Nanobody variants against the NEDD8-conjugating enzyme Ubc12

The target is Ubc12 from Xenopus laevis: MIKLFSLKQQKKEEESAGGTKGSSKKASAAQLRIQKDITELNLPKTCEIEFSDHDDLLNFKLVICPDEGFYKGGKFVFSFKVGQGYPHDPPKVKCETMVYHPNIDLEGNVCLNILREDWKPVLTINSIIYGLQYLFLEPNPEDPLNKEAAEVLQNNRRLFEQNVQRSMRGGYIGSTYFERCLK

The starting nanobody, numbered sequentially along its chain like the target, is: QVQLQESGGGLVQAGGSLRLSCTTSGFTFIYYELSWFRQAPGEEREFVGAIKAVDGDTYYADSVKGRFTISRDNAKNTFYLQMNSLKTEDTAVYYCAAVDIFGPRSSREYYWGQGTQVTVSS

Structure prediction before any mutation:
């Protein structure tokens, strides 16, 4: 597991020491853009990025620990898979944590407009991270992926809060068991 | 209680410059696209330009490109319109506006300021 600060320092040192190409590889347009996006990240306090390999910036994890709202105290992990069409195509993003949420289904698919119809190449990884945090601050019952959760939010806000709390502590909501995801 | 408040309007001679400010409250600024519109008497309201708070990306109407610049200060929840090389046809009431771009398209509506008068004299 490689933290963002350590990765930025390593990339900075490699640039300073670069004059001999002993192990250089030809970088794709996607690799060049993702490297720029990662070095320019300015994360919210609630977010951390983790890499398994300092030479693979195309695949990483995002950890969000909300500090306000319905999901306060939870820990939610997202996987990013950046394809060779980046930045013209958005990254593929999946929620690895099972969560009771109108805009995230039980398979971890995420409904976020900037990952779909509103994606533009000028958007960056930072934009996506803020968008994912937005879903935990402003869960939206309109146009949901999880219709049951959305109906509860829309019709009985108190029950929705109880369901979120129970799911994060580990428990059943209806017939579905949610694993504990408290930080 | 969303609020947008324009300031900095006034009278300026053609060729001059003027800077408008829009101070906002009641919403989380980083998630919004922040826009300027203008309306001359007897005309429809016209898009001038916009900036996304999250990344600073801007775009402008053709009529103002190269003369007008939009910027924002996320710490102050404020965005600006710098108007240079002003022409008499730039005379209008200028409105700031904001729309949540992270929410679903079906629920997007602009919040509007009350407007500030800009008058460009020859």
């Amino acid at each position: 597991m490689i933290k963002l600060f350590s990765l930025k320092q390593q990339k900075k040192e490699e640039e300073s020491a670069g004059g001999t190409k002993g192990s250089s590889k030809k970088a794709s347009a996607a690799q060049l853009r993702i490297q720029k996006d990662i070095t320019e990240l300015n994360l919210p306090k609630t977010c951390e990025i983790e890499f398994s390999d300092h030479d693979d910036l195309l695949n990483f994890k995002l950890v969000i620990c909300p500090d306000e709202g319905f999901y306060k105290g939870g820990k939610f992990v997202f996987s990013f898979k950046v394809g060779q069409g980046y930045p013209h195509d958005p990254p593929k993003v999946k929620c690895e944590t099972m969560v009771y949420h109108p805009n995230i289904d039980l398979e971890g698919n995420v409904c976020l407009n900037i990952l779909r119809e509103d994606w533009k190449p000028v958007l960056t990884i930072n934009s996506i991270i803020y968008g994912l945090q937005y879903l935990f601050l402003e869960p939206n019952p309109e146009d949901p992926l999880n219709k049951e959760a959305a109906e509860v939010l829309q019709n009985n806000r108190r029950l929705f809060e109880q369901n979120v709390q129970r799911s994060m502590r580990g428990g059943y909501i209806g017939s579905t068991y949610f694993e504990r995801c408290l930080k | 209680q969303v609020q947008l408040q324009e300031s900095g309007g006034g009278l300026v001679q053609a060729g001059g410059s003027l800077r408008l400010s829009c101070t906002t409250s009641g919403f989380t600024f980083i998630y919004y696209e922040l826009s300027w519109f203008r309306q001359a008497p007897g005309e429809e309201r016209e898009f001038v330009g916009a900036i996304k708070a999250v990344d600073g990306d801007t775009y402008y109407a053709d009529s103002v490109k190269g003369r007008f610049t939009i910027s924002r200060d996320n710490a102050k929840n404020t965005f600006y319109l710098q108007m240079n090389s002003l022409k008499t046809e730039d005379t209008a009431v200028y409105y700031c506006a904001a729309v949540d771009i992270f929410g679903p398209r079906s629920s997007r509506e602009y919040y509007w300021g009350q407007g500030t008068q800009v008058t460009v004299s020859s």

All structures and outcomes here are predictions, with no affinity measurements behind them.

Round 1 makes the edits D100H/G103R in the nanobody's CDR3. Asp100 lies against target Tyr134 and hydrogen-bonds to it, while the Gly103 backbone bonds to target Asn113. The variant ranks lower than the start. Neither new side chain can be placed reliably, and their effects cannot be separated.

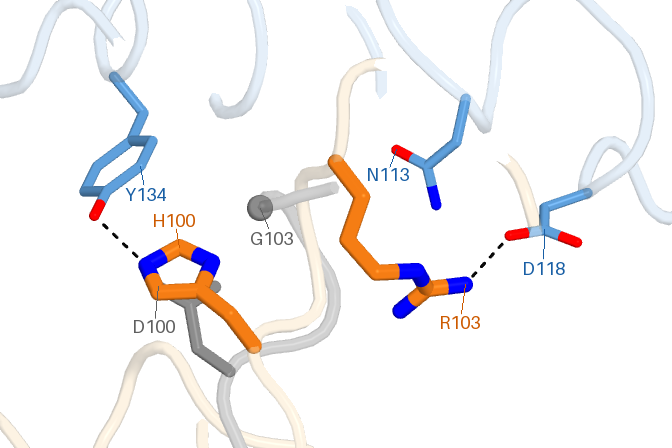
D100H/G103R, with old side chains in gray, new ones in orange, and target Asn113, Asp118 and Tyr134 in blue. Only one of the repeated predictions is pictured each time, with dashes for its possible hydrogen bonds; the description keeps to bonds found in a majority of the models.

Round 2 tries V54R/P104Y. Val54, in CDR2, grazes target Ser127 and Tyr130, and Pro104 rests on target Asn140. The pair comes out behind in the prediction. Both replacements are bulkier, but the modelled geometry is too uncertain to blame either.

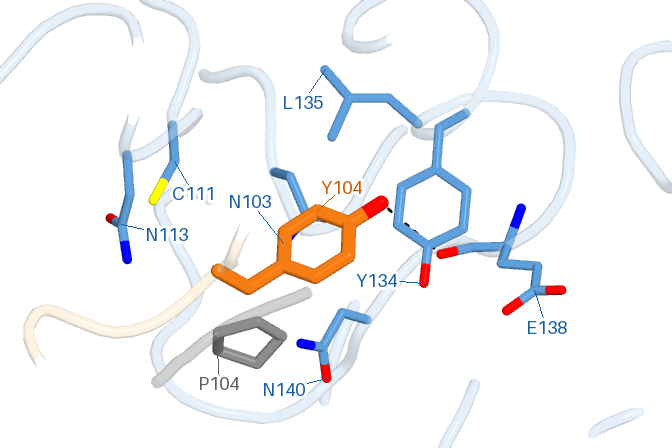
P104Y near target Asn113, Tyr134, Glu138 and Asn140.

Round 3 makes F102W, where Phe102 sits against the target's helical residues Ile114, Gly131 and Tyr134. The result is probably a poorer predicted binder. The tryptophan has no dependable placement, though its larger ring may be too much for this site.

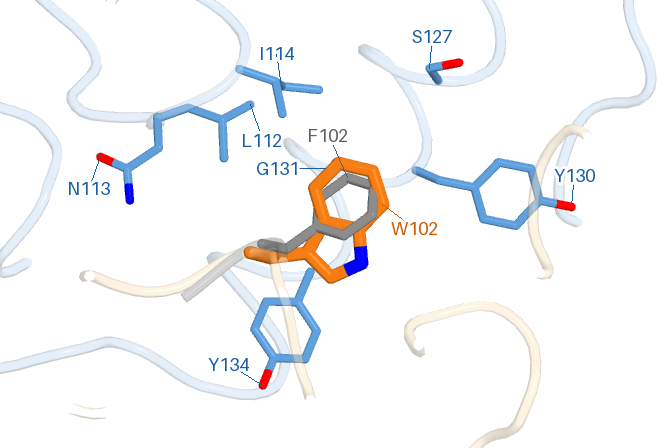
F102W among target Ile114, Tyr130, Gly131 and Tyr134.

Round 4, V54L/R108Y, changes the lightly engaged Val54 along with Arg108, which forms a salt bridge to target Asp118. Predicted affinity is about unchanged, and the start is retained. The new residues' positions are unclear, leaving it unexplained why losing the bridge is tolerated.

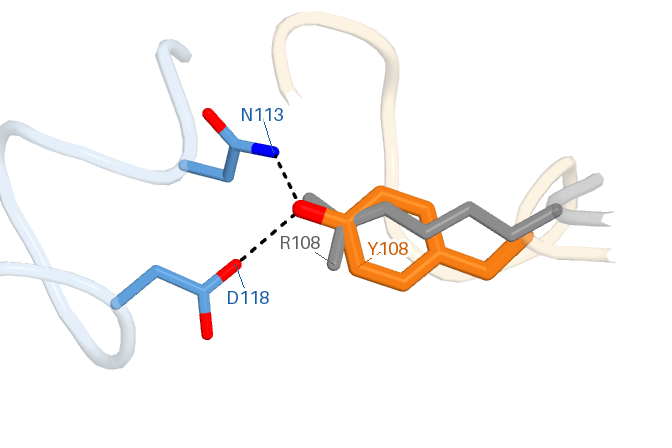
R108Y beside target Asn113 and Asp118.

Round 5 makes D55Y in CDR2, where Asp55 only skims target Val122, Leu123 and Ser127. The edit is expected to reduce affinity. No trustworthy arrangement emerges to show whether added bulk or lost charge matters more.

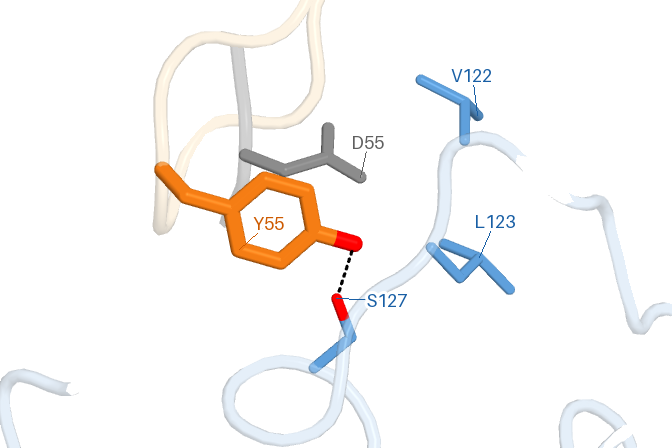
D55Y with target Val122, Leu123 and Ser127.

Round 6, R108E, reverses the charge of the arginine paired with target Asp118. It ranks lower. The glutamate's contacts are uncertain, but repulsion from Asp118 would fit both this result and the tolerance of neutral tyrosine in round 4.

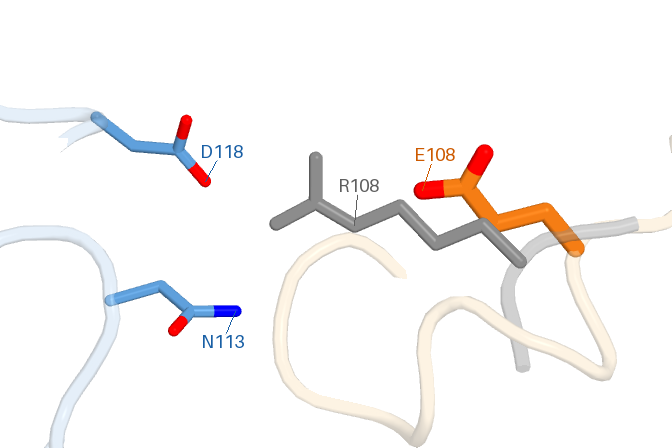
R108E beside target Asn113 and Asp118.

Round 7 tests G103Y at the glycine whose backbone bonds to target Asn113. The variant ranks about level with the start. Although the ring cannot be located with confidence, the position does not seem to require glycine.

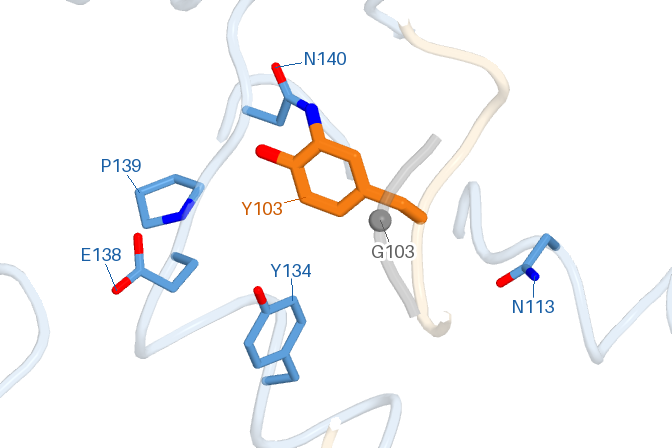
G103Y near target Asn113, Tyr134 and Glu138.

Round 8 makes D100Y, replacing the aspartate that hydrogen-bonds to target Tyr134. This is a poorer predicted binder. The new tyrosine's placement is unresolved, but together with round 1 the result suggests that a small hydrogen-bond acceptor suits this spot.

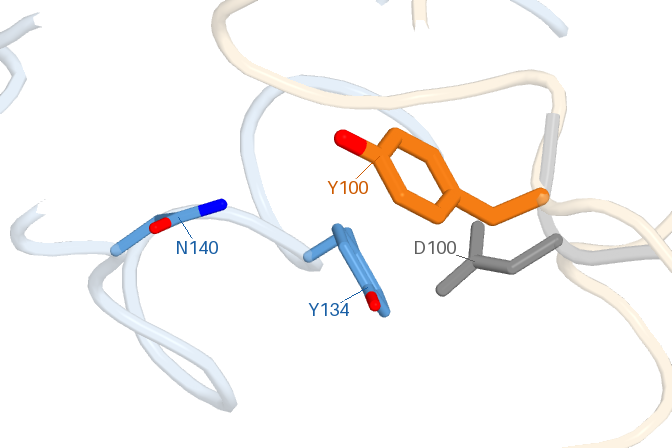
D100Y with target Tyr134 and Asn140.

Round 9 applies K52I/G103R, still to the starting design. Lys52 lies near the like charge of target Lys120, and Gly103 bonds through its backbone to target Asn113. The variant comes out ahead in the prediction and becomes the best design so far. Ile52 meets target Leu123, while Arg103 keeps the backbone bond and adds a salt bridge to target Glu138. Nanobody Glu33 now pairs with target Lys120, and nanobody Asp55 bonds to target Thr124 and Asn126, although the nanobody's Tyr31 and Ile101 each lose a hydrogen bond. Relief of charge repulsion and the new salt bridges are plausible causes, but neither edit can be credited alone.

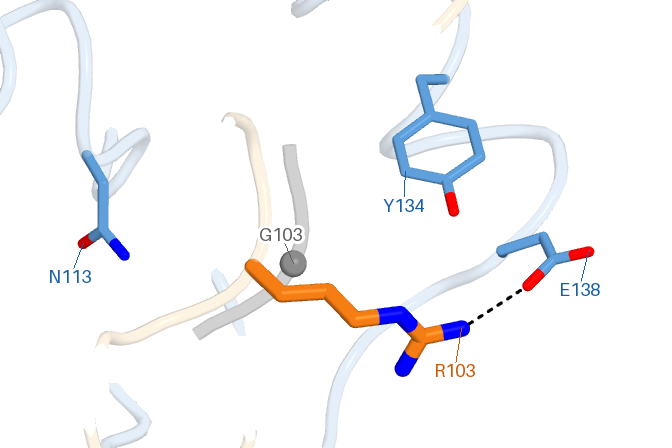
G103R with target Asn113, Tyr134 and Glu138.

Round 10 adds I101L to that design, in which Ile101 contacts target Ile114. The edit is expected to enhance affinity greatly and is carried forward. Leu101 reaches both Ile114 and Leu123 of the target, and its backbone regains the bond to target Asn113. Further along CDR3, Phe102, Pro104 and Arg105 gain contacts with target Tyr130, Asn113 and Asp118, respectively, as the proline leaves target Asn140. Moving the side-chain branch one carbon away from the backbone probably lets the whole loop seat better.

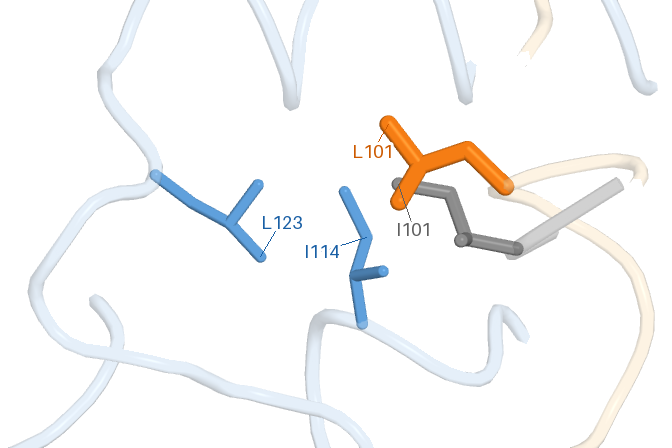
I101L beside target Ile114 and Leu123.

Round 11 tries D100W on the new best design so far, where Asp100 still touches and hydrogen-bonds to target Tyr134. It ranks lower. Tryptophan lies against the tyrosine without the bond, and nanobody Phe102 and Pro104 lose contact with target Leu112 and Asn113. Despite new contacts from nanobody Arg103, an aromatic ring again appears a poor substitute for the carboxylate.

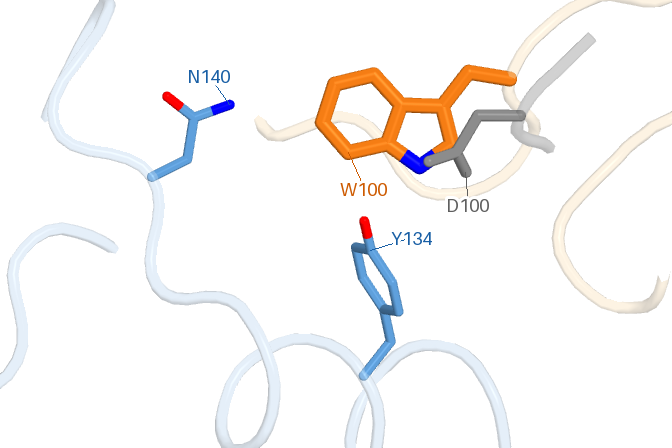
D100W with target Tyr134 and Asn140.

Round 12 makes V54Y, with Val54 now resting against the target helix at Ser127 and Tyr130. The variant is a far poorer predicted binder. Tyr54 keeps both contacts and even hydrogen-bonds to the serine, but nanobody Glu33, Ile52 and Asp55 lose their links to target Lys120, Leu123 and Thr124. The large ring probably levers the nanobody away from that target loop.

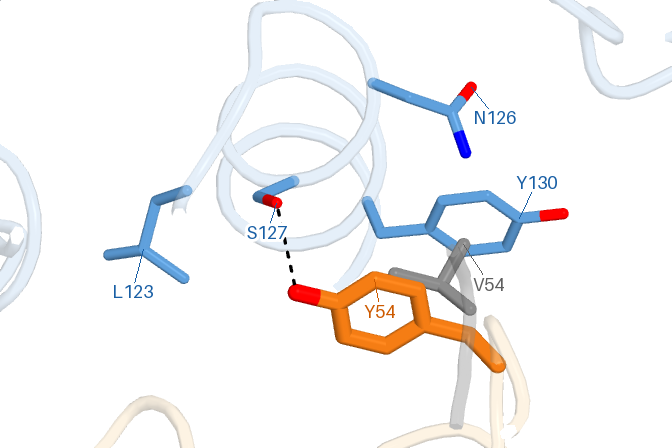
V54Y among target Leu123, Asn126, Ser127 and Tyr130.

Round 13, V54S, replaces the same valine against target Ser127 and Tyr130. The prediction hardly moves, and valine stays. Serine retains only the Tyr130 contact, suggesting that this position needs little hydrophobic surface.

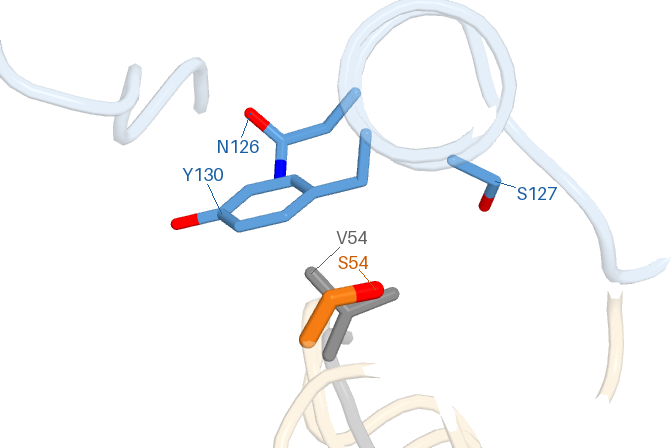
V54S near target Asn126, Ser127 and Tyr130.

Round 14 makes D57N, where Asp57 has only marginal contact with target Val122 and Thr124. The variant ranks higher and becomes the best design so far. Asn57 settles against Val122 and hydrogen-bonds to its backbone, while nanobody Tyr31 and Asp100 give up some packing elsewhere. A likely reason is that the amide can donate a hydrogen bond to a backbone carbonyl, which a carboxylate cannot.

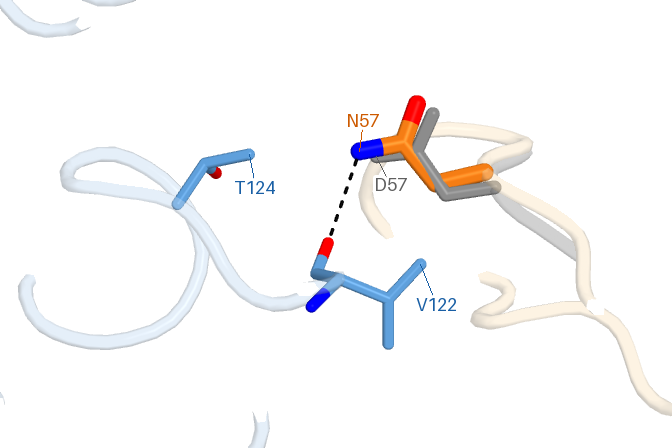
D57N beside target Val122 and Thr124.

Round 15 tests R105E. Arg105 bonds to the backbone of target Glu117 and holds target Asp118 through both a salt bridge and its own backbone. The variant comes out about even in the prediction and is not kept. Glu105 preserves the bond to Asp118 but puts like charges together, and nanobody Arg108 loses its salt bridge too. New contacts from nanobody Tyr31 to target Gln133 and Leu137 may compensate.

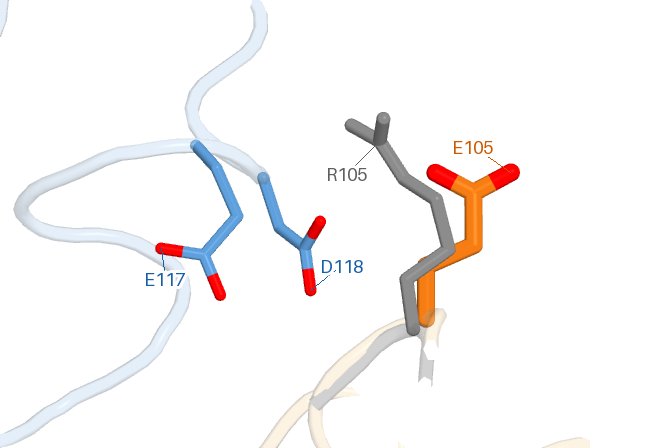
R105E with target Glu117 and Asp118.

Round 16 makes P104L at the proline lying against target Asn113. The edit is expected to reduce affinity. Leucine touches more of the target, adding Glu117 and Asp143, but nanobody Arg105 loses its salt bridge. A nonpolar side chain probably gains little among acidic residues, and proline's rigidity may help to shape the loop.

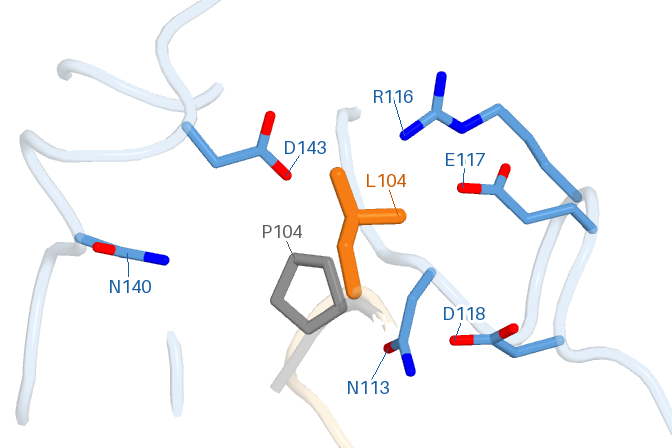
P104L among target Asn113, Glu117, Asp118 and Asp143.

Round 17, D55G, removes a side chain that now hydrogen-bonds to target Thr124 and Ser127. The ranking is essentially unchanged, and aspartate remains. Glycine merely brushes target Asn126, and nanobody Asn57 loses its bond to target Val122. Gains at nanobody Tyr31 and Asp100 may offset these and other losses.

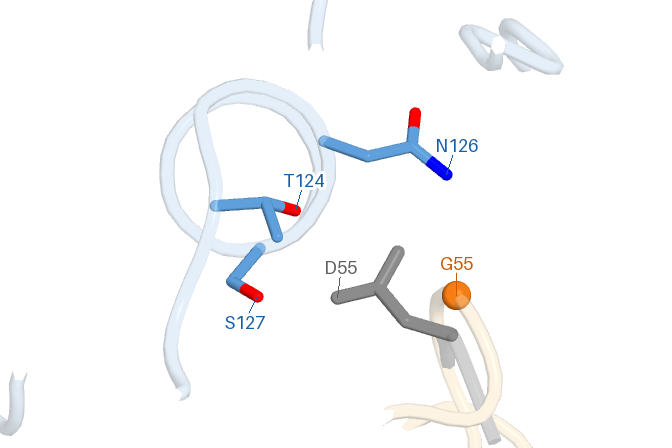
D55G near target Thr124, Asn126 and Ser127.

Round 18 combines V54F/D55G. Val54 contacts target Asn126 and Tyr130, next to the bonds from Asp55 to target Thr124 and Ser127. The pair comes out behind in the prediction. Phe54 touches Tyr130 and bonds through its backbone to Asn126, Gly55 makes no lasting contact, and nanobody Leu101 loses its hold on target Asn113, Ile114 and Leu123. Since D55G alone is neutral, phenylalanine is the likely cause, echoing tyrosine at this position.

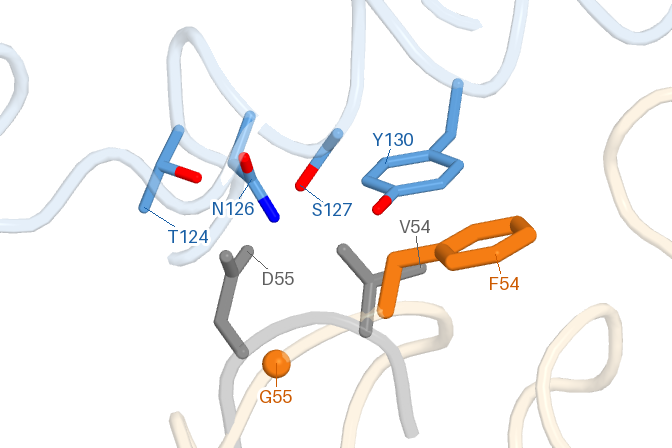
V54F/D55G with target Thr124, Asn126, Ser127 and Tyr130.

Round 19 tries I52F/R105K. Ile52 rests on target Leu123, and Arg105 engages target Glu117 and Asp118. The variant ranks lower. Phe52 reaches target Val122 as well as Leu123, but nanobody Asn57 loses its packing there. Lys105 touches Asp118 and keeps the backbone bond, yet neither it nor nanobody Arg108 forms a salt bridge to that residue. Crowding in CDR2 or weaker charge pairing could be responsible, and this round cannot distinguish them.

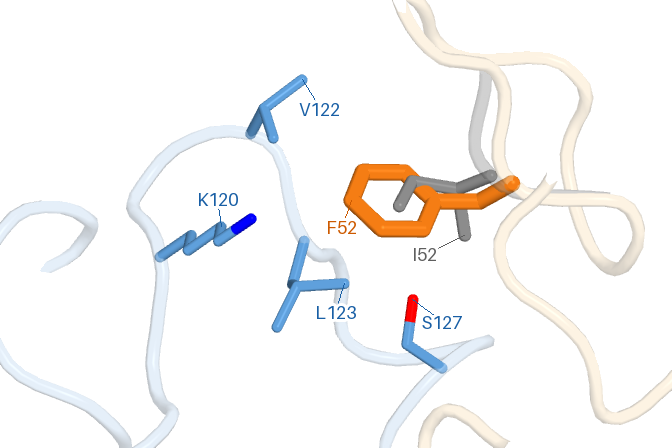
I52F among target Lys120, Val122, Leu123 and Ser127.

The best design overall is that of round 14, carrying K52I/D57N/I101L/G103R. It is a far better predicted binder than the start and has a confidently modelled interface. Its sequence is: QVQLQESGGGLVQAGGSLRLSCTTSGFTFIYYELSWFRQAPGEEREFVGAIIAVDGNTYYADSVKGRFTISRDNAKNTFYLQMNSLKTEDTAVYYCAAVDLFRPRSSREYYWGQGTQVTVSS

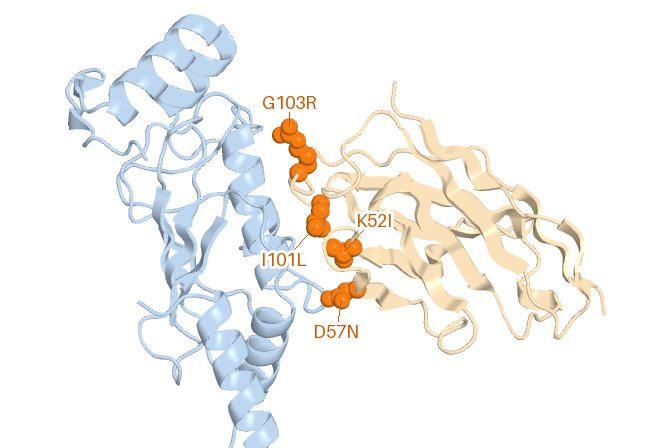
The final complex, with the target in pale blue, the nanobody in pale orange, and side chains that differ from the start as orange spheres.

Against Ubc12, the predictions favor a closely fitted hydrophobic centre in CDR3. Leucine at nanobody position 101 spans target Ile114 and Leu123, and phenylalanine at 102 lies among target Leu112, Ile114, Tyr130, Gly131 and Tyr134. Around them, the backbones of Leu101 and Arg103 bond to target Asn113, Pro104 rests against it, and Asp100 bonds to target Tyr134. Arginines at 105 and 108 pair with target Asp118, although some variants lose these bridges at no predicted cost.

Along the target loop from Lys120 to Thr124, the predictions favor an amide at nanobody position 57 and isoleucine at 52, the latter tested only alongside Arg103, with nanobody Glu33 pairing with the target lysine. Position 54 does best with a modest side chain such as valine or serine, and 55 accepts aspartate or glycine. The changes to avoid in the nanobody are aromatic rings at 54, 55 and 100, glutamate at 108, leucine in place of Pro104, and probably tryptophan at 102. A larger side chain can add local contacts and still lower predicted affinity when contacts elsewhere give way.